# Replacements in a minibinder against an Aspergillus MaoC-like protein

The target is a MaoC-like domain-containing protein from Aspergillus, possibly just one domain of it. Its site spans helices, strands and loops, mixing hydrophobic side chains with charged ones.

Target sequence: MTEGIFAIKAEKIKNHAAKAWAEVKPLADVLPRPRHGPLAPFFGTPECDTVLKMALDEYLQKPSTPEFRSHLRVSGHIAFPGVVATGQTTTILVPLQVIGEVNVGPVRIDLEHHYNILSLCDVEVSEGGKMVALVVSNIPAQ

Starting 64-residue, three-helix binder: MSLAEDFKDIFDFIEEFGPNHDPAYYKLYKFLEKVEKRNGKFSKKEYKKMLKLFIEFIKYIKEN

The predicted pose of the binder on its target:
Amino acid sequence: MTEGIFAIKAEKIKNHAAKAWAEVKPLADVLPRPRHGPLAPFFGTPECDTVLKMALDEYLQKPSTPEFRSHLRVSGHIAFPGVVATGQTTTILVPLQVIGEVNVGPVRIDLEHHYNILSLCDVEVSEGGKMVALVVSNIPAQ
Amino acid sequence: MSLAEDFKDIFDFIEEFGPNHDPAYYKLYKFLEKVEKRNGKFSKKEYKKMLKLFIEFIKYIKEN
Repeated sequence: MTEGIFAIKAEKIKNHAAKAWAEVKPLADVLPRPRHGPLAPFFGTPECDTVLKMALDEYLQKPSTPEFRSHLRVSGHIAFPGVVATGQTTTILVPLQVIGEVNVGPVRIDLEHHYNILSLCDVEVSEGGKMVALVVSNIPAQ
Repeated sequence: MSLAEDFKDIFDFIEEFGPNHDPAYYKLYKFLEKVEKRNGKFSKKEYKKMLKLFIEFIKYIKEN
């Protein structure tokens, strides 16, 4: 068991993530790597919001309220080769595309899972690799 | 909870490439600013327009 990183296999979330990828792909394919880091942001579609709410509610083991969600940060990122850290608070990461080797800490990321990351970790994208992901962060410790 | 609420990250991203009075930059920036001021949510038509404006901006980046 990897400390603080949980790979979650949830078929419904995976299927919705695939739909979200189809909508995001045109933007994700054209965005460049920023000059000063490996993360490029993007605007999601309503399907992206659906995926993130499902992953959040799965983590909480109950439906989240709109008030609870209003305190969270959601983001879409393209991760180019390099290393970036998650935050100190819980982060949920839902991959939409993974090319090459991408790791969160010691855990390899794939499209069969989404990831609950309970503490600060490095996300590393190997040379020649790329990840497109949806992220919910600033989740209070449960 | 909505990804459209991440306007600051997107503005920071496009400003990092900082155009020198390029129309593609100003079109994208003004459109995003309009959506942000209204309610920060894209309709289907607005999302397609945002995508088109991003592609035009990216062409500018590649040329400079």

All structures and binding outcomes here are computed, not measured. Target residues are always marked "target"; all others belong to the binder. Each mutant is made from and compared with the running best, initially the starting binder.

## Leu3Trp

Does this replacement compromise recognition of the target?

Prediction: No, recognition improves, and Trp3 is carried forward.

In helix 1, Trp3 keeps leucine's contacts with target Gly44, Cys48, Val74 and Ser75, reaches target Leu52 and hydrogen-bonds to target Asp49. Met1 and Ser2 gain backbone hydrogen bonds, suggesting that the larger side chain helps seat the N-terminus.

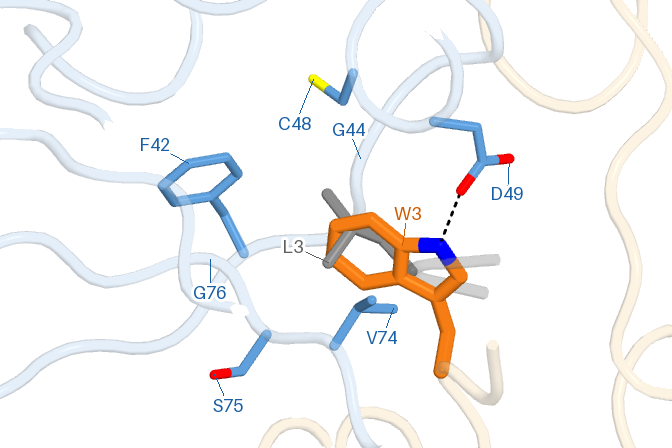
Leu3Trp (old side chain gray, new orange) is shown with target Cys48, Asp49 and Val74 (blue). These views use one predicted model apiece and draw its polar contacts as dashes; the text follows the consensus of the predictions, so the two can differ.

## Ser2Tyr + Phe7Leu

Should this mutant be a priority to make?

Prediction: No, binding falls sharply.

Ser2 has backbone hydrogen bonds to target Leu72 and Val74, while Phe7 in helix 1 rests on target Phe43. The mutant cannot be placed reliably, leaving the cause unresolved.

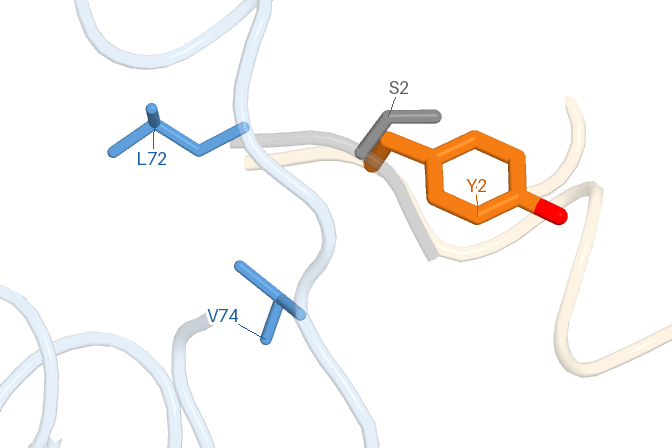
Ser2Tyr is shown with target Leu72 and Val74.

## Phe13Val + Leu32Tyr + Phe54Lys + Lys62Tyr

Does this set raise, lower or preserve binding?

Prediction: It lowers binding greatly.

Phe13 in helix 1 and Phe54 in helix 3 both meet target Leu31. Shrinking one and charging the other may spoil hydrophobic packing, but no dependable pose emerges to confirm it.

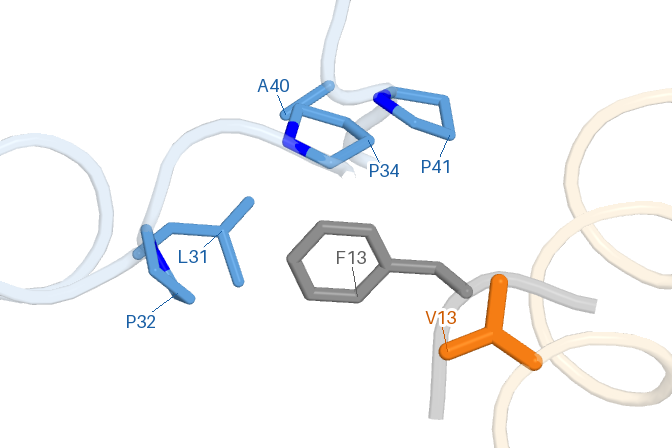
Phe13Val is shown with target Leu31, Pro34 and Pro41.

## Trp3Asn + Glu5Ile + Phe13Met + Glu16Lys

With these replacements, is binding expected to drop?

Prediction: Yes, steeply.

Helix 1 gives up two aromatic side chains and Glu5's salt bridge to target Arg73, while Lys16 might repel target Arg35. The new contacts are too uncertain to assign blame.

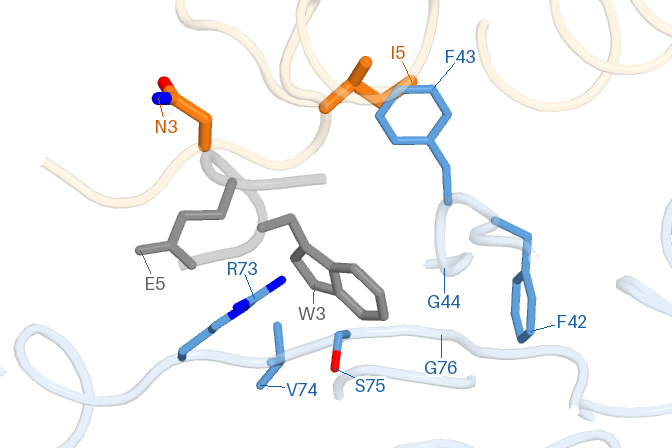
Trp3Asn + Glu5Ile is overlaid on the earlier pose with target Arg73 and Val74.

## Ser2Val + Lys62His

Does this pair compromise recognition?

Prediction: Yes, recognition suffers.

Val2 loses serine's backbone bonds, and Met1 its bond to target Arg69. Position 62 only grazes target Val30 either way, so a disturbed N-terminus seems the likelier cause.

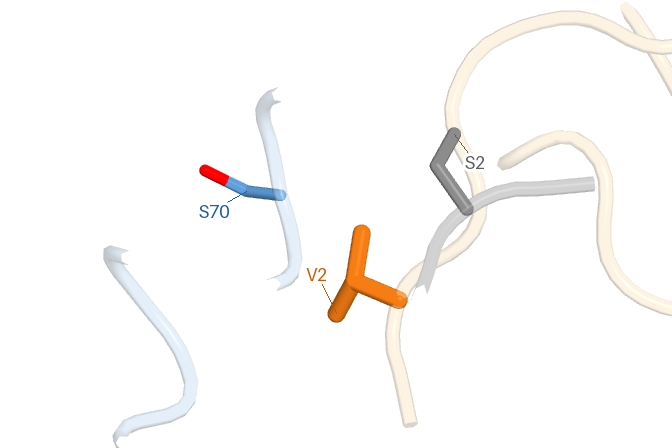
Ser2Val is shown with target Ser70, the old binder overlaid on the new pose.

## Trp3His + Phe17Val

Does this mutant deserve priority?

Prediction: Not particularly; binding is about unchanged, and the running best stays.

His3 gives up tryptophan's packing and just brushes target Asp49. Val17 still meets target Pro32, and Glu16 gains a hydrogen bond to the backbone of target His36. That may compensate, though the contacts do not fully explain the tie.

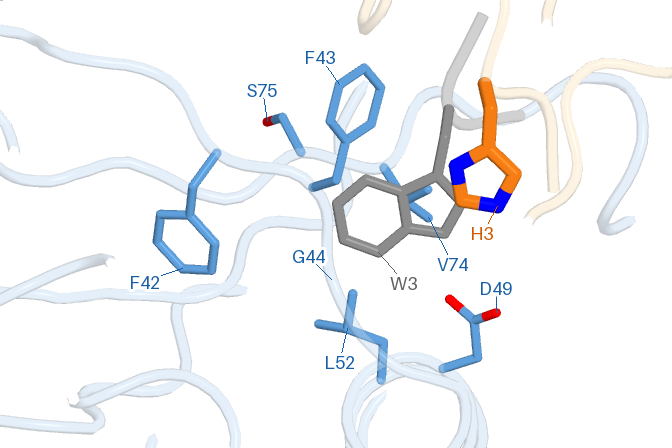
Trp3His is shown with target Asp49, Leu52 and Val74.

## Phe17Leu + Phe42His

Is binding raised, lowered or preserved by this pair?

Prediction: It is raised, and both replacements are kept.

Leu17 retains contact with target Pro32. In a loop, His42 trades packing against target Phe43 for a hydrogen bond to the backbone of target Gly44, and Lys44 gains a salt bridge to target Glu23. These polar links may outweigh the contacts lost.

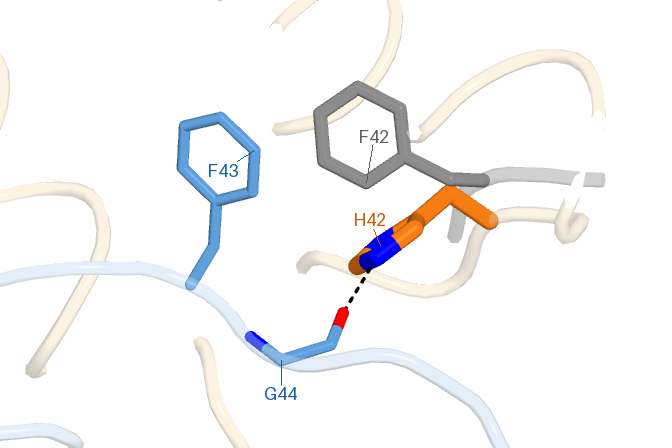
Phe42His is shown with target Phe43 and Gly44.

## Asp6Ala + Phe13Leu

If both are introduced, does binding drop?

Prediction: Yes, severely.

Alanine cannot make Asp6's hydrogen bond to the backbone of target Gly76. Leucine lacks the flat ring that Phe13 sets among target Pro32, Pro34 and Pro41. Without a reliable pose, either loss could matter.

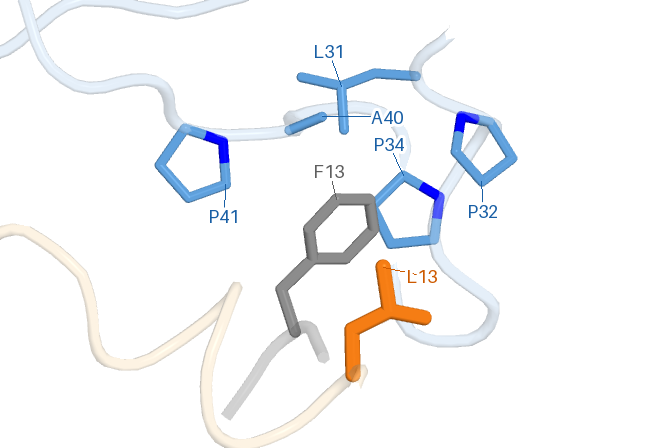
Phe13Leu is shown with target Pro32, Pro34 and Pro41.

## Phe13Tyr + His42Val + Tyr47His + Met50Tyr

Do these replacements compromise recognition?

Prediction: No, it improves, and all four are carried forward.

Tyr13 keeps most of the ring's packing and adds a hydrogen bond to the backbone of target Pro32. Val42 exchanges histidine's hydrogen bond for contact with target Phe43. In helix 3, His47 bonds to the backbone of target Phe43 instead of target Glu23, and Tyr50 adds target Leu27. Closer enclosure of target Phe43 may help, but no single replacement can be credited.

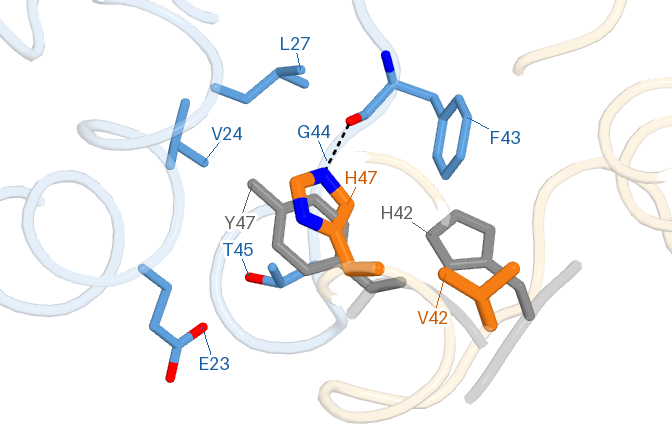
Tyr47His + His42Val is shown with target Leu27, Phe43 and Gly44.

## Ser2Met + Ile10Met + Lys44His + His47Phe

Should this mutant be prioritized?

Prediction: No, binding falls.

Met10 keeps isoleucine's partners, but Met2 loses serine's backbone bonds. His44 makes a hydrogen bond to target Glu23 in place of a salt bridge, and Phe47 drops the bond to target Phe43. Weaker polar anchoring is a plausible cause.

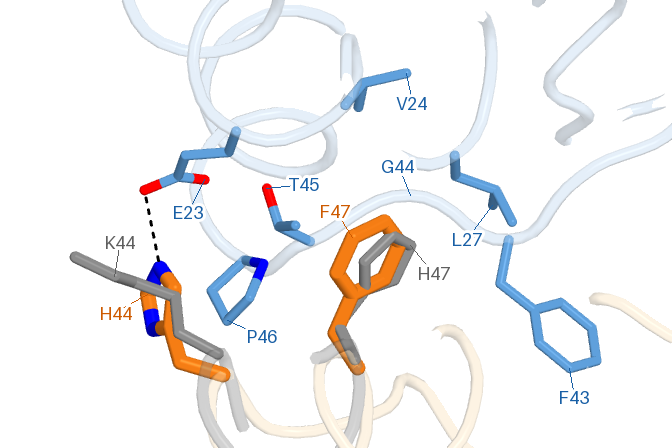
His47Phe + Lys44His is shown with target Glu23 and Phe43.

## Trp3Asp + Ile58Val

Does this pair raise, lower or preserve binding?

Prediction: It lowers binding.

Val58 in helix 3 still meets target Pro32. Asp3 makes no lasting contact, perhaps repelled by target Asp49, and Met1 and Ser2 each lose a backbone bond.

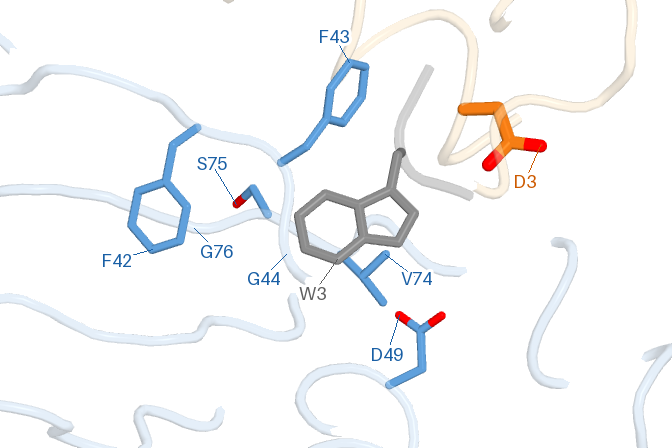
Trp3Asp is shown with target Asp49 and Val74.

## Leu51Trp

With this replacement, is binding expected to drop?

Prediction: Yes, by a wide margin.

In helix 3, Leu51 lies against target Pro26 and Leu27; tryptophan shifts to target Val24, Leu27 and Thr45. Phe54 loses target Val30 and Pro32, suggesting that the bulk displaces the helix.

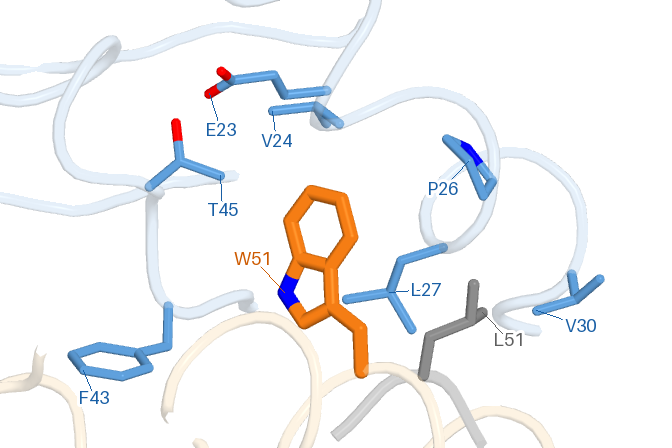
Leu51Trp is shown with target Val24, Pro26 and Leu27.

## Glu16Trp

Does this replacement compromise recognition?

Prediction: Yes, recognition weakens.

Tryptophan still touches target Pro34 and Arg35 but loses glutamate's hydrogen bonds to the backbone of target Arg35 and His36. This loop appears to prefer a hydrogen-bond acceptor over bulk.

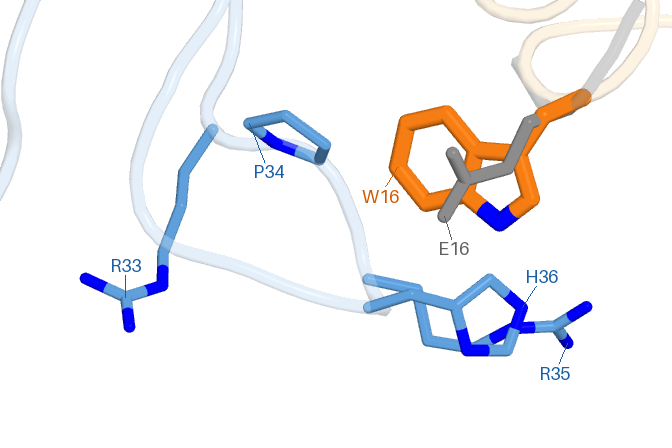
Glu16Trp is shown with target Pro34, Arg35 and His36.

## Phe7Val

Is this mutant worth prioritizing?

Prediction: Yes, binding rises, and Val7 is kept.

Valine only skims target Phe43, where phenylalanine packs, but Trp3 regains target Leu52 and His47 reaches target Val24. The smaller side chain may let its neighbors settle.

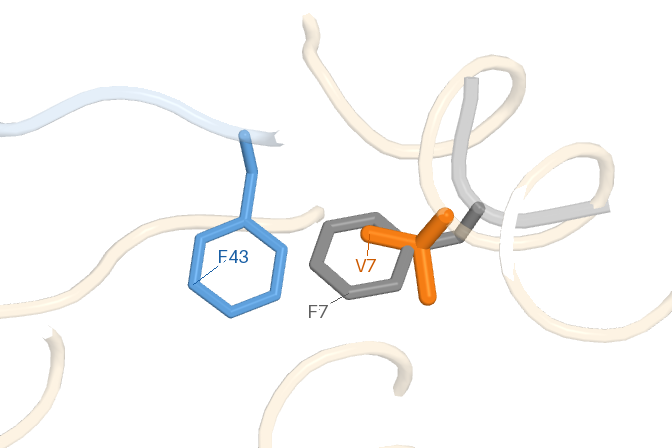
Phe7Val is shown with target Phe43.

## Tyr13Phe + Ser43Trp

Is binding raised, lowered or preserved here?

Prediction: It is greatly lowered.

Phe13 lacks the hydroxyl for bonding to target Pro32, and Trp43 enlarges a loop residue near target Pro46. No trustworthy pose results. Earlier designs tolerate Phe13, which casts suspicion on Trp43 without isolating it.

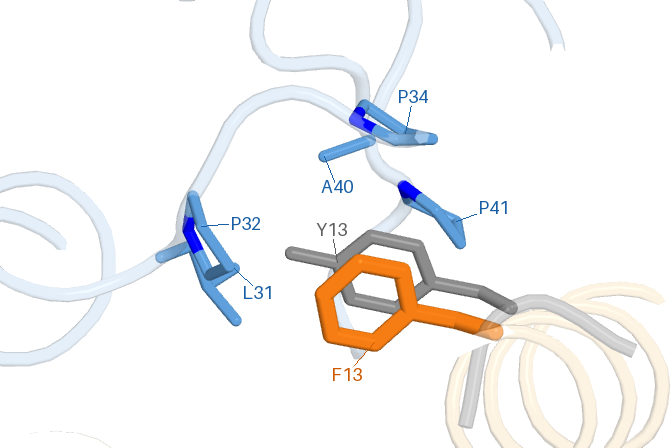
Tyr13Phe is shown with target Pro32, Pro34 and Pro41.

## Asp6Ala + Ile55Lys

If both are introduced, does binding drop?

Prediction: No, it rises, and both are carried forward.

Ala6 keeps contact with target Ser75. In helix 3, Lys55 lies against target Val30, probably through its long hydrocarbon stem, where isoleucine hardly reaches. Tolerance of Ala6 here points toward Phe13Leu in the earlier loss, although the background differs.

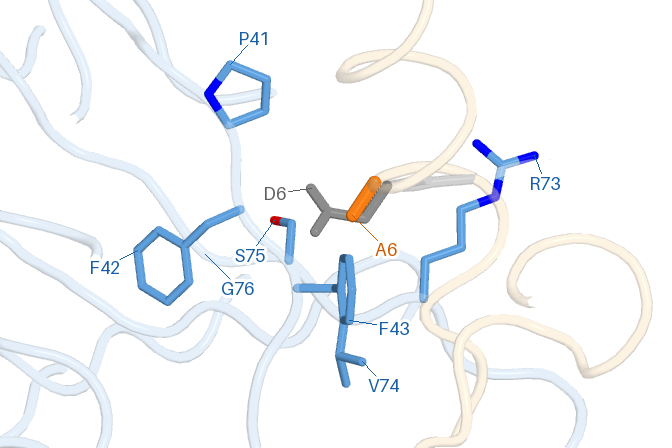
Asp6Ala is shown with target Ser75 and Gly76.

## Trp3Met

Does this replacement compromise recognition?

Prediction: Yes, it does.

Methionine retains only target Phe43 and Val74. Target Asp49 loses both its hydrogen bond from Trp3 and its salt bridge with Lys41. A flexible chain apparently cannot match the indole's breadth and donor group.

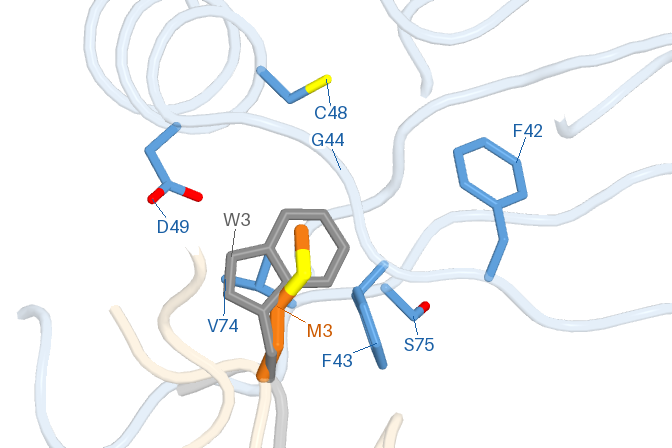
Trp3Met is shown with target Phe43, Asp49 and Val74.

## Leu17Asn + Ser43Phe + Leu51Phe + Phe54Gln

Should this mutant be a priority to make?

Prediction: No, binding falls heavily.

The binder sits differently. Asn17 and Phe43 find no stable partners, Phe51 moves to target Thr45, and Gln54 leaves target Leu31 and Pro32 for target Leu27. Polar side chains at 17 and 54 probably suit the patch around target Pro32 poorly.

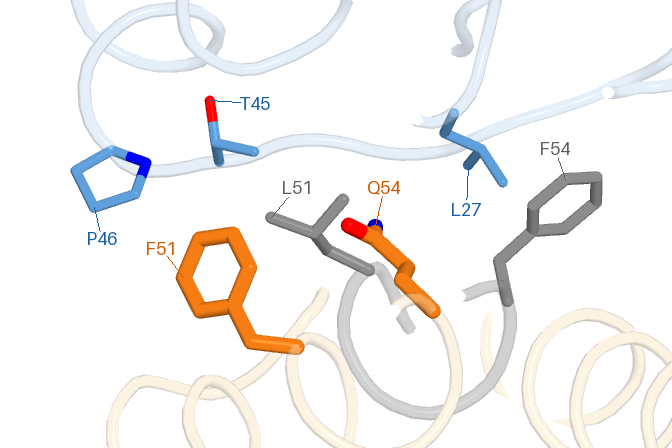
Leu51Phe + Phe54Gln is shown with target Leu27 and Thr45, the old binder overlaid on the new pose.

## Asp9Ala + Lys41Ala

Does this pair raise, lower or preserve binding?

Prediction: It lowers binding sharply.

Ala9 in helix 1 still meets target Pro41, but loop residue Ala41 cannot form lysine's salt bridge to target Asp49. Met1 also loses packing and a backbone bond, so the bridge may steady that end of the interface.

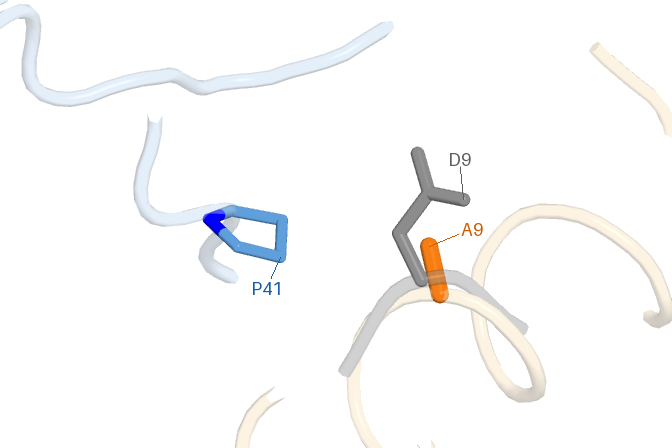
Asp9Ala is shown with target Pro41.

## Leu3Trp + Asp6Ala + Phe7Val + Phe13Tyr + Phe17Leu + Phe42Val + Tyr47His + Met50Tyr + Ile55Lys

The overall best carries these replacements. Its interface is confidently modelled, and it is predicted to bind far better than the start.

Final sequence: MSWAEAVKDIFDYIEELGPNHDPAYYKLYKFLEKVEKRNGKVSKKEHKKYLKLFKEFIKYIKEN

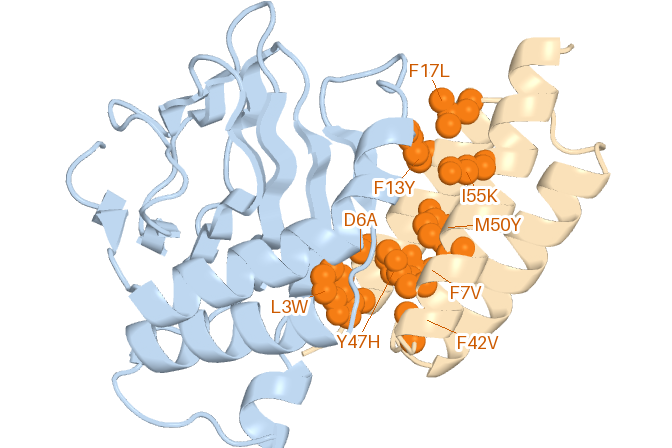
The final complex shows the target in pale blue, the binder in pale orange and the changed side chains as orange spheres.

## What the predictions favor

At the N-terminus, the predictions favor Met1 and Ser2 bonded to the target backbone, with tryptophan at 3 beside target Asp49. Along helix 1, they favor an aromatic ring at 13, with tyrosine adding a hydrogen bond, and glutamate at 16.

Target Phe43 is best surrounded by Val7, Ile10, Val42, His47 and Tyr50. Hydrophobic side chains at 17, 51, 54 and 58 suit the stretch from target Pro26 to Pro32, while Lys41 and Lys44 pair with target Asp49 and Glu23.

The predictions disfavor tryptophan at 16 or 51 and methionine at 3. Less certainly, because the evidence comes from combined replacements, they discourage larger residues at 2 or 43, nonaromatic ones at 13, polar ones at 54, and losing either lysine salt bridge.